Trials on a minibinder for a Rhizobiaceae host attachment protein

The target was a host attachment protein from Rhizobiaceae.

Target sequence: MSQTFAGRRGIAMKPRIPPDCWVVACNGGRALVMRNAGNAEHLNFIVMDSIIDLEPPTRMLGSDREGRVYQSVGNARSKVEQTDWHEQAEERFIDNIANKMSALARDKDINNLVLVAPPRALGRLRKQLAPHVQSLVSAELAKDLVKFEVSDIEKYFSG

Starting binder sequence: MDREEELRRIEQDLNRRINRLWDRADGIESSGGGSPAARARYRRLQDEARILFRELWRVRQARRQ

Co-folded model of the target and the binder:
């Protein structure tokens, strides 16, 4: 794993995105699968797929029916359980993204992959990729870029 | 208004629609409901997102020429 994406101090060197490099940006519930249809100097990202978590949390992830009676003091126990369920749902989504990328790598000529996700999601995404897909990962970026416009994502990598 | 400005405004509109789509998905996700209606809305949002990104690509390519 690269110790720094930017390289030496004083230069904010983000990963270089060569032609046909795939960039997967995700967080706990959304993903953009992109490919650079331009070159390293003039980035032109095409969104190959946009993925929203379509499998809402199970009943235990706070999908319990509305109107359930809570304790008079509040719902502290429910809030803790809801947090755990949200984390599990996010982990399942990241695992799904990893599986989709592993399948895409079998079907497409993916030679270079850059992973972009918040730290927890990034760590899990990396671990869940099939080993041969892990070997295609040339860079990782611990950021949530899914919320940005494609042109802003391009500008981030262009410097 | 010339063509470059028209295309820029179209791209901005597509990006605003994508942002609103993400906001709606967040609202459904946090509701906790697993109803068939909620799942159908998620699927429609997913389909709409794919269409919007395809349209965005076409407009962005037109602007590069």
């Amino acid at each position: 794993m690269s110790q720094t994406f930017a390289g030496r101090r004083g230069i904010a060197m983000k990963p270089r995105i060569p032609p046909d490099c795939w960039v997967v940006a995700c967080n706990g519930g959304r993903a953009l699968v992109m490919r650079n249809a331009g070159n390293a100097e003039h980035l032109n990202f095409i969104v190959m797929d946009s993925i929203i978590d379509l499998e809402p949390p199970t009943r235990m992830l706070g999908s319990d029916r509305e109107g359930r009676v809570y304790q008079s003091v509040g719902n502290a126990r429910s809030k803790v359980e809801q947090t755990d369920w949200h984390e599990q749902a996010e982990e399942r989504f990241i695992d799904n993204i990893a599986n989709k990328m592993s399948a895409l790598a079998r079907d497409k000529d993916i030679n270079n992959l850059v992973l972009v996700a918040p730290p927890r999601a990034l760590g899990r995404l990396r671990k869940q990729l099939a080993p041969h897909v892990q070997s295609l990962v040339s860079a990782e970026l611990a950021k949530d870029l899914v919320k940005f416009e494609v042109s802003d994502i391009e500008k981030y990598f262009s410097g | 208004m010339d063509r470059e400005e028209e295309l820029r405004r179209i791209e901005q509109d597509l990006n605003r629609r994508i942002n609103r789509l993400w906001d709606r998905a967040d609202g459904i996700e946090s509701s906790g409901g697993g109803s068939p209606a909620a799942r159908a809305r998620y699927r429609r949002l997913q389909d709409e997102a794919r269409i919007l990104f395809r349209e965005l690509w076409r407009v962005r390519q037109a602007r590069r020429q």

All structures and effects on binding described here came from prediction, not from laboratory measurement.

Trial 1. E11H, in the binder's first helix, greatly reduced predicted binding. Glu11 had made no consistent contact with the target, yet with histidine there the binder could not be placed reliably. The contacts did not explain the loss, and the starting design remained the parent sequence.

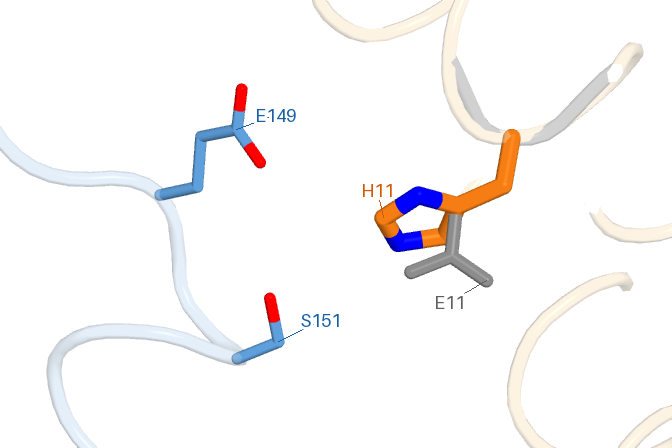
E11H overlaid on the parent's pose, with the old side chain in gray, the new one in orange, and target residues Glu149 and Ser151 in blue. Dashes in these pictures mark polar contacts in a single prediction; the description keeps to bonds found in a majority of the models.

Trial 2. W57Y, in the second helix, gave a large predicted loss. Trp57 had rested against the target's Ala37, Asn44, Phe45 and Ile46, whereas tyrosine reached only Ile46. The binder's Arg64 also lost its hydrogen bond to target Asn44. A single ring was probably too small to span the surface that the indole covered.

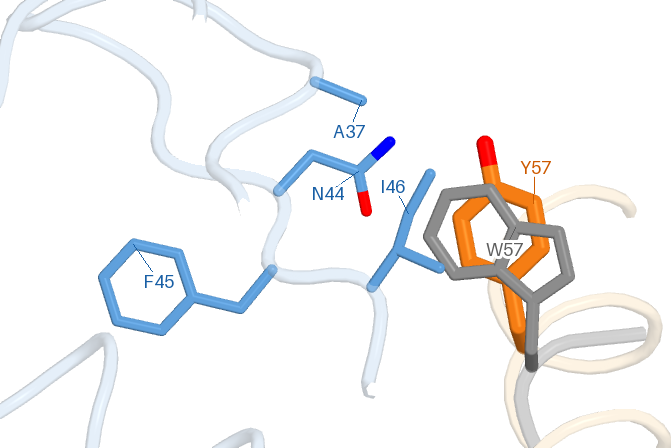
W57Y with target residues Ala37, Asn44, Phe45 and Ile46.

Trial 3. With F53I, predicted binding was much weaker. Phe53, in the second helix, had sat on a mostly nonpolar patch formed by the target's Leu32, Val47, Ser50 and Val150. Isoleucine left the binding mode uncertain. It is hydrophobic too, but its short, branched shape presumably could not replace a flat ring.

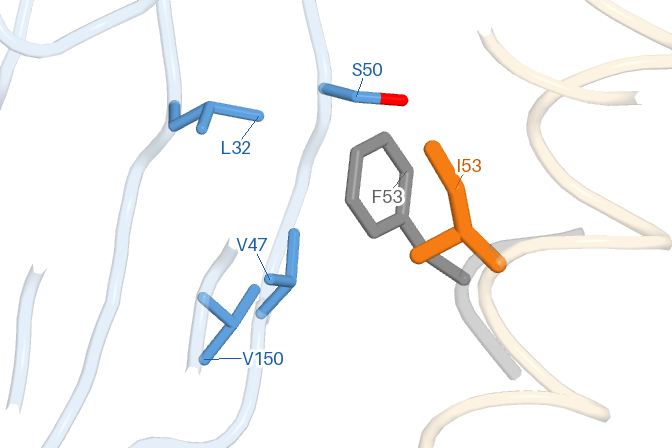
F53I overlaid on the parent's pose, with target Leu32, Val47, Ser50 and Val150.

Trial 4. F53M came out far behind in the prediction, with no dependable placement of the binder. Methionine is longer and more flexible than isoleucine, so its failure suggested that the patch around target Leu32 and Val47 needed a broad, rigid aromatic face.

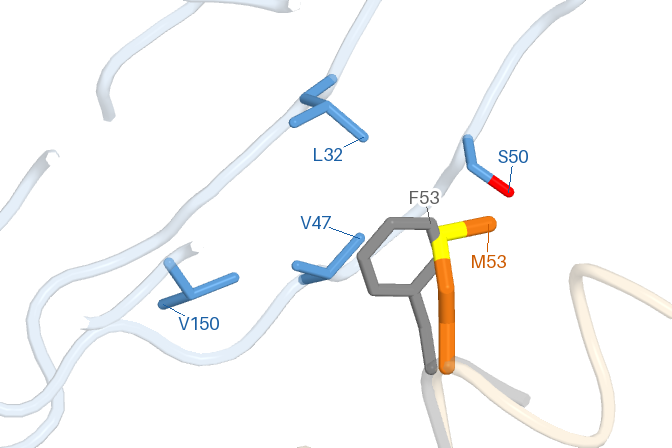
F53M overlaid on the parent's pose, with target Leu32, Val47, Ser50 and Val150.

Trial 5. W57K was expected to reduce affinity sharply, and no convincing complex emerged. Lysine offers a thin chain and a charge that is costly to bury, likely a poor exchange for the indole's coverage of the target's Ala37 and Asn44 to Ile46.

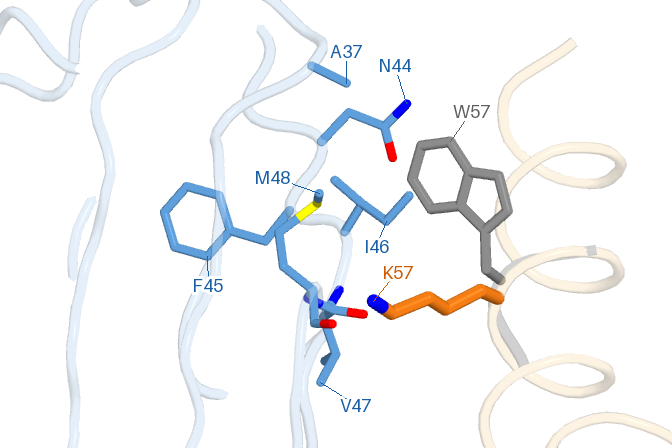
W57K overlaid on the parent's pose, with target Ala37 and Asn44 through Met48.

Trial 6. For R60W, the predicted loss was large. Arg60, in the second helix, had hydrogen-bonded to the backbone of target Phe45 and formed a salt bridge with target Glu154. The variant had no trustworthy pose, plausibly because tryptophan adds bulk and cannot pair with the glutamate's charge.

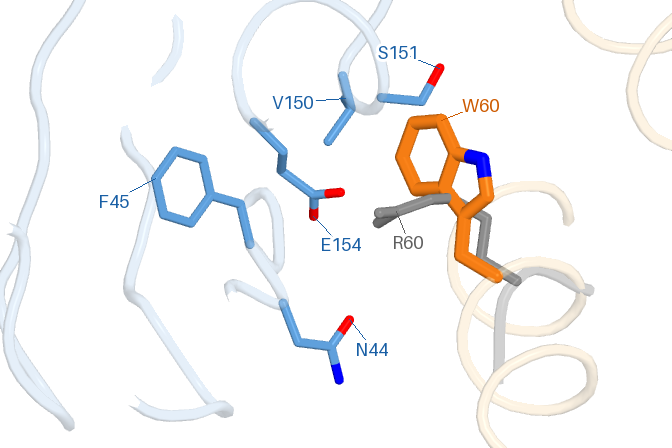
R60W overlaid on the parent's pose, with target residues including Phe45 and Glu154.

Trial 7. R64F weakened predicted binding severely and left the complex ill defined. Near the binder's C-terminus, Arg64 had hydrogen-bonded to the target's Leu43 backbone and to Asn44, leaned against Asn44, and formed a salt bridge with Glu154. A phenyl ring can supply none of those polar interactions, which probably accounted for the loss.

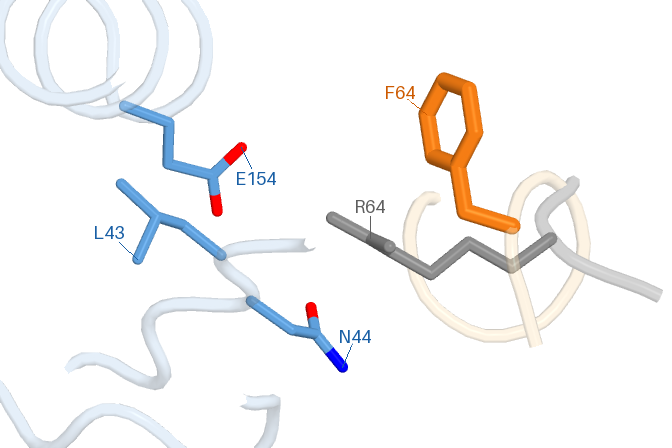
R64F overlaid on the parent's pose, with target Leu43, Asn44 and Glu154.

Trial 8. R50S, in the second helix, left predicted binding much reduced. Arginine had formed a salt bridge with target Asp49, while serine only grazed target Ile52. The binder shifted, its Gln46 losing a hydrogen bond to the target's Ile52 backbone and its Phe53 losing contact with target Val150. The salt bridge seemed to help hold the helix in register.

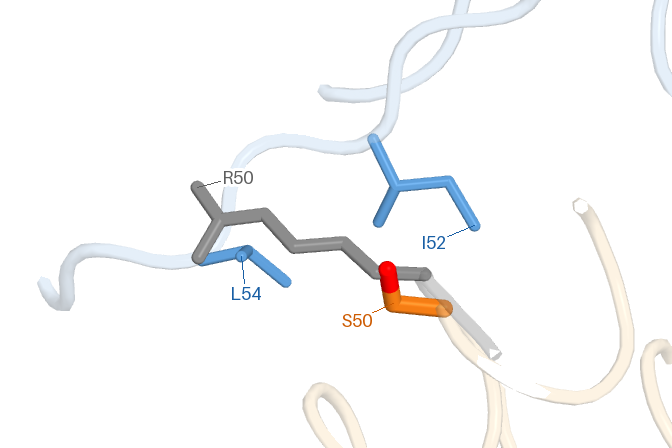
R50S with the old binder overlaid on the new pose, showing target Ile52 and Leu54.

Trial 9. L21E, in the first helix, brought a steep predicted loss. Leu21 had only brushed target Ile52, yet the variant could not be positioned with confidence. So slight a contact hardly explained the result, although a charge here may have disturbed the packing between the binder's own helices.

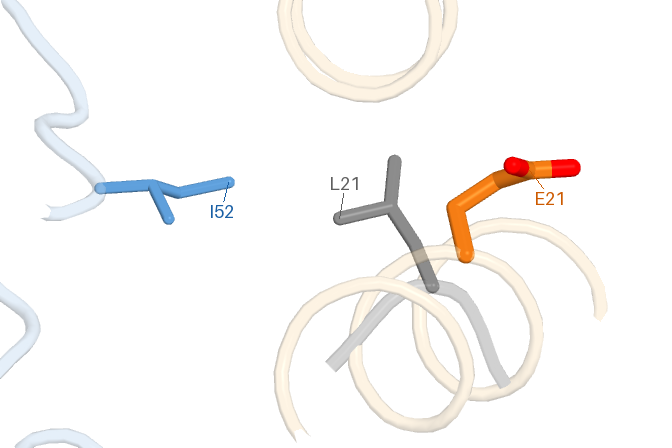
L21E overlaid on the parent's pose, with target Ile52.

Trial 10. After Q61H, in the second helix, predicted binding was far weaker. Glutamine had hydrogen-bonded to target Asn44, which histidine scarcely reached. The binder's Trp57 also lost its packing against target Asn44 and Phe45, and its Arg64 no longer leaned on Asn44. The flexible amide apparently helped seat this whole end of the helix.

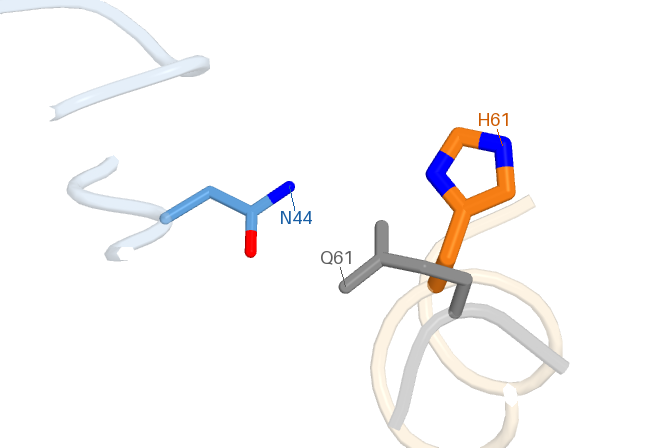
Q61H with target Asn44.

Trial 11. F53Y improved predicted binding. Tyrosine covered the same target residues as phenylalanine, namely Leu32, Val47, Ser50 and Val150, consistent with the patch favoring an aromatic ring. No new hydrogen bond appeared, so the contacts did not reveal why the hydroxyl helped. This variant became the parent sequence.

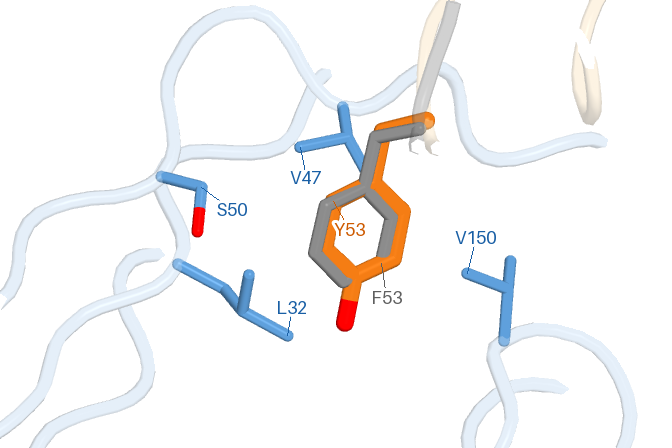
F53Y with target Leu32, Val47, Ser50 and Val150.

Trial 12. N19R, in the first helix, left predicted binding essentially unchanged. Asparagine had lightly touched the target's Lys147 and Glu149, and arginine formed a salt bridge with Glu149. An ion pair at the rim may repay little more than the cost of displacing water and ordering a long side chain. The swap was not kept.

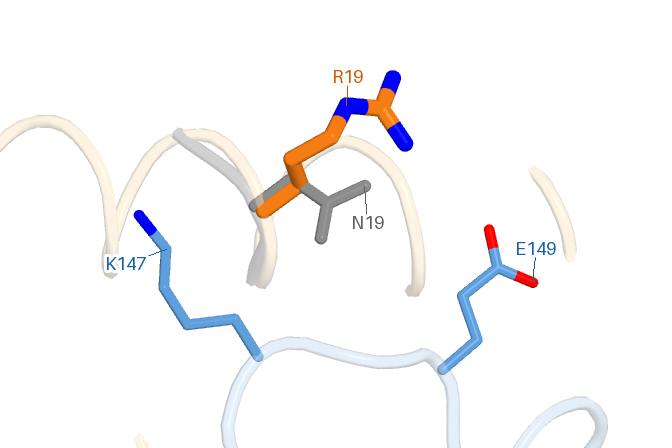
N19R with target Lys147 and Glu149.

Trial 13. R60V fell far behind the parent sequence in the prediction, with no reliable pose. Valine is short, uncharged and a poor helix former, and could not reproduce arginine's bonds to the target's Phe45 backbone and Glu154. With both a small and a large nonpolar residue failing, size alone seemed an unlikely cause.

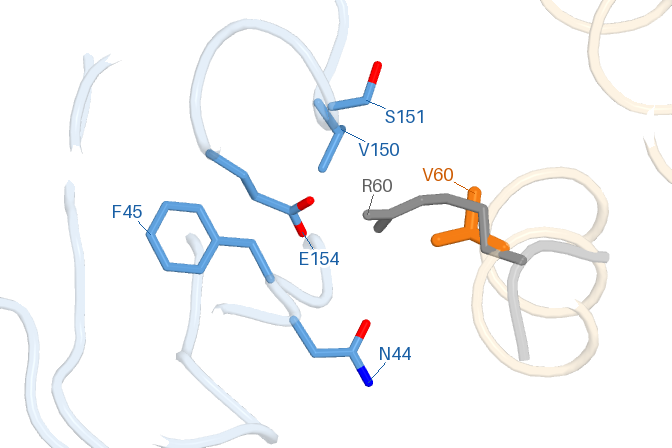
R60V overlaid on the parent's pose, with target residues including Phe45 and Glu154.

Trial 14. With R60K, predicted binding was about the same. Lysine preserved the hydrogen bond to the target's Phe45 backbone and the salt bridge with Glu154, and added a hydrogen bond to Asn44. The binder's Leu56 also came to rest on target Val150. A long, positively charged side chain appeared to be what mattered. The extra contacts brought no clear benefit, and Arg60 stayed.

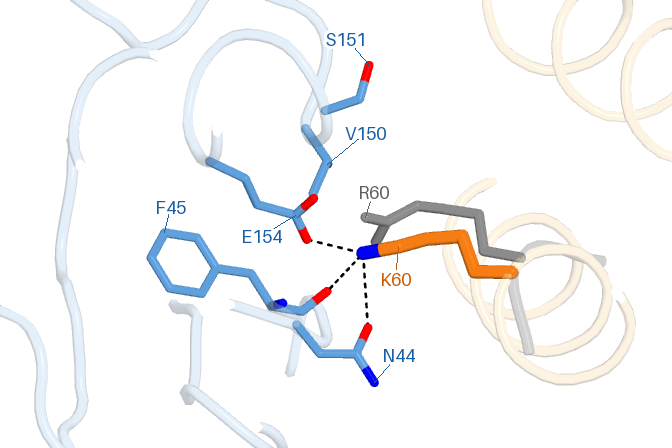
R60K with target residues including Asn44, Phe45, Val150 and Glu154.

Trial 15. W57F reduced predicted binding. Like tyrosine earlier, phenylalanine retained target Ile46 but gave up Ala37, Asn44 and Phe45, again pointing to a need for the larger indole. The loss was milder than with tyrosine, but the parent sequence now carried Tyr53, so the two were not directly comparable.

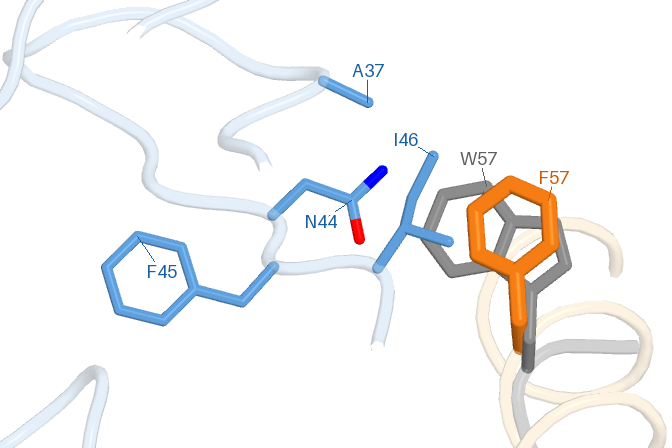
W57F with target Ala37, Asn44, Phe45 and Ile46.

Trial 16. E29V, in the first helix, was expected to reduce affinity. Glu29 had paired with target Arg30 in the starting design, but in the current parent sequence it merely skimmed target Pro57. Valine made no lasting contact, although the binder's Tyr42 gained packing against target Asp53. These small changes explained little; valine's low helix propensity or the lost negative charge may have contributed.

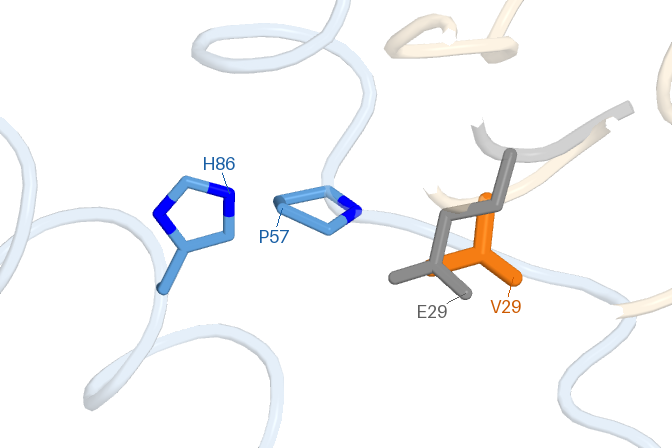
E29V with target Pro57 and His86.

Trial 17. R60I produced a large predicted loss and an uncertain binding mode. Though a little longer than valine, isoleucine likewise offered nothing polar to the target's Phe45 backbone or Glu154. Its failure strengthened the inference that this position needed a positive charge.

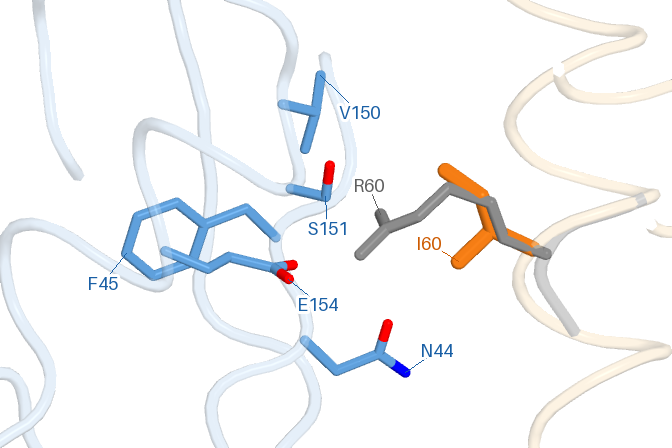
R60I overlaid on the parent's pose, with target residues including Phe45 and Glu154.

Trial 18. D26W, in the first helix, made predicted binding weaker. Aspartate had formed salt bridges with the target's Arg30 and Lys147, whereas tryptophan made only glancing contact with Arg30. A backbone hydrogen bond between the binder's Trp22 and target Arg30 also disappeared. This basic spot evidently suited a carboxylate better than a bulky ring.

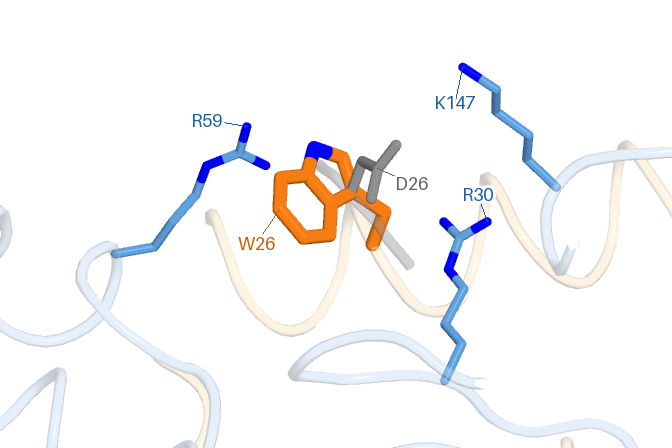
D26W with target Arg30, Arg59 and Lys147.

Trial 19. W22Y, in the first helix, came out ahead in the prediction. Tyrosine retained tryptophan's packing against the target's Arg30 and Ile52, along with the backbone hydrogen bond to Arg30. It also added a hydrogen bond to target Ser50, the likeliest source of the gain. The swap was kept.

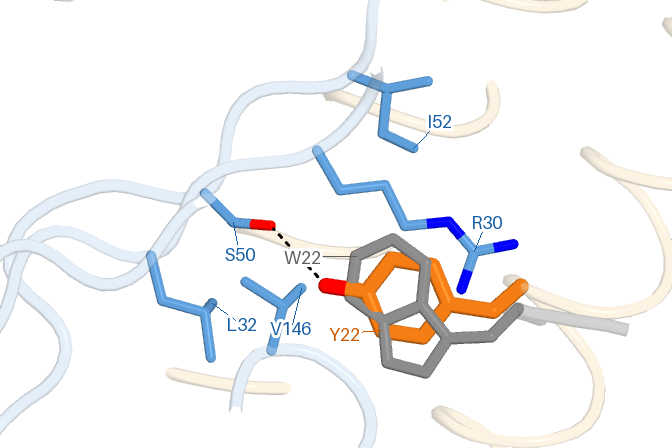
W22Y with target residues including Arg30, Ser50 and Ile52.

The best design combined F53Y and W22Y. Its interface was modelled with confidence, and its predicted binding was much stronger than that of the starting design.

Final binder sequence: MDREEELRRIEQDLNRRINRLYDRADGIESSGGGSPAARARYRRLQDEARILYRELWRVRQARRQ

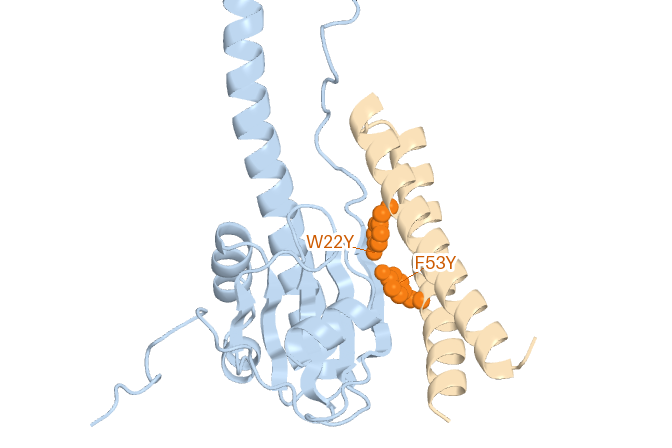
The final complex, with the target in pale blue, the binder in pale orange, and the side chains changed from the start as orange spheres.

Against this target, the predictions favored three aromatic anchors on the binder. Tyrosine did best at position 53, over the target's Leu32, Val47, Ser50 and Val150. Tryptophan was preferred at 57, spanning the target's Ala37 and Asn44 to Ile46. At 22, tyrosine could both pack against the target's Arg30 and Ile52 and hydrogen-bond to its Ser50.

Around these anchors, the predictions favored matched polar partners: binder Asp26 for target Arg30, Arg50 for target Asp49, arginine or lysine at 60 for the target's Phe45 backbone and Glu154, and Gln61 and Arg64 for the target loop at Leu43 and Asn44. The binder's Asn15, Arg39, Tyr42 and Gln46 also contacted the target but were never varied.

The predictions disfavored nonaromatic residues at 53, smaller ones at 57, and nonpolar replacements for the charges at 26, 60 and 64, while an extra salt bridge from position 19 earned nothing. They also favored keeping the binder's Glu11, Leu21 and Glu29, whose sparse contacts with the target were a poor guide to how safely they could be changed.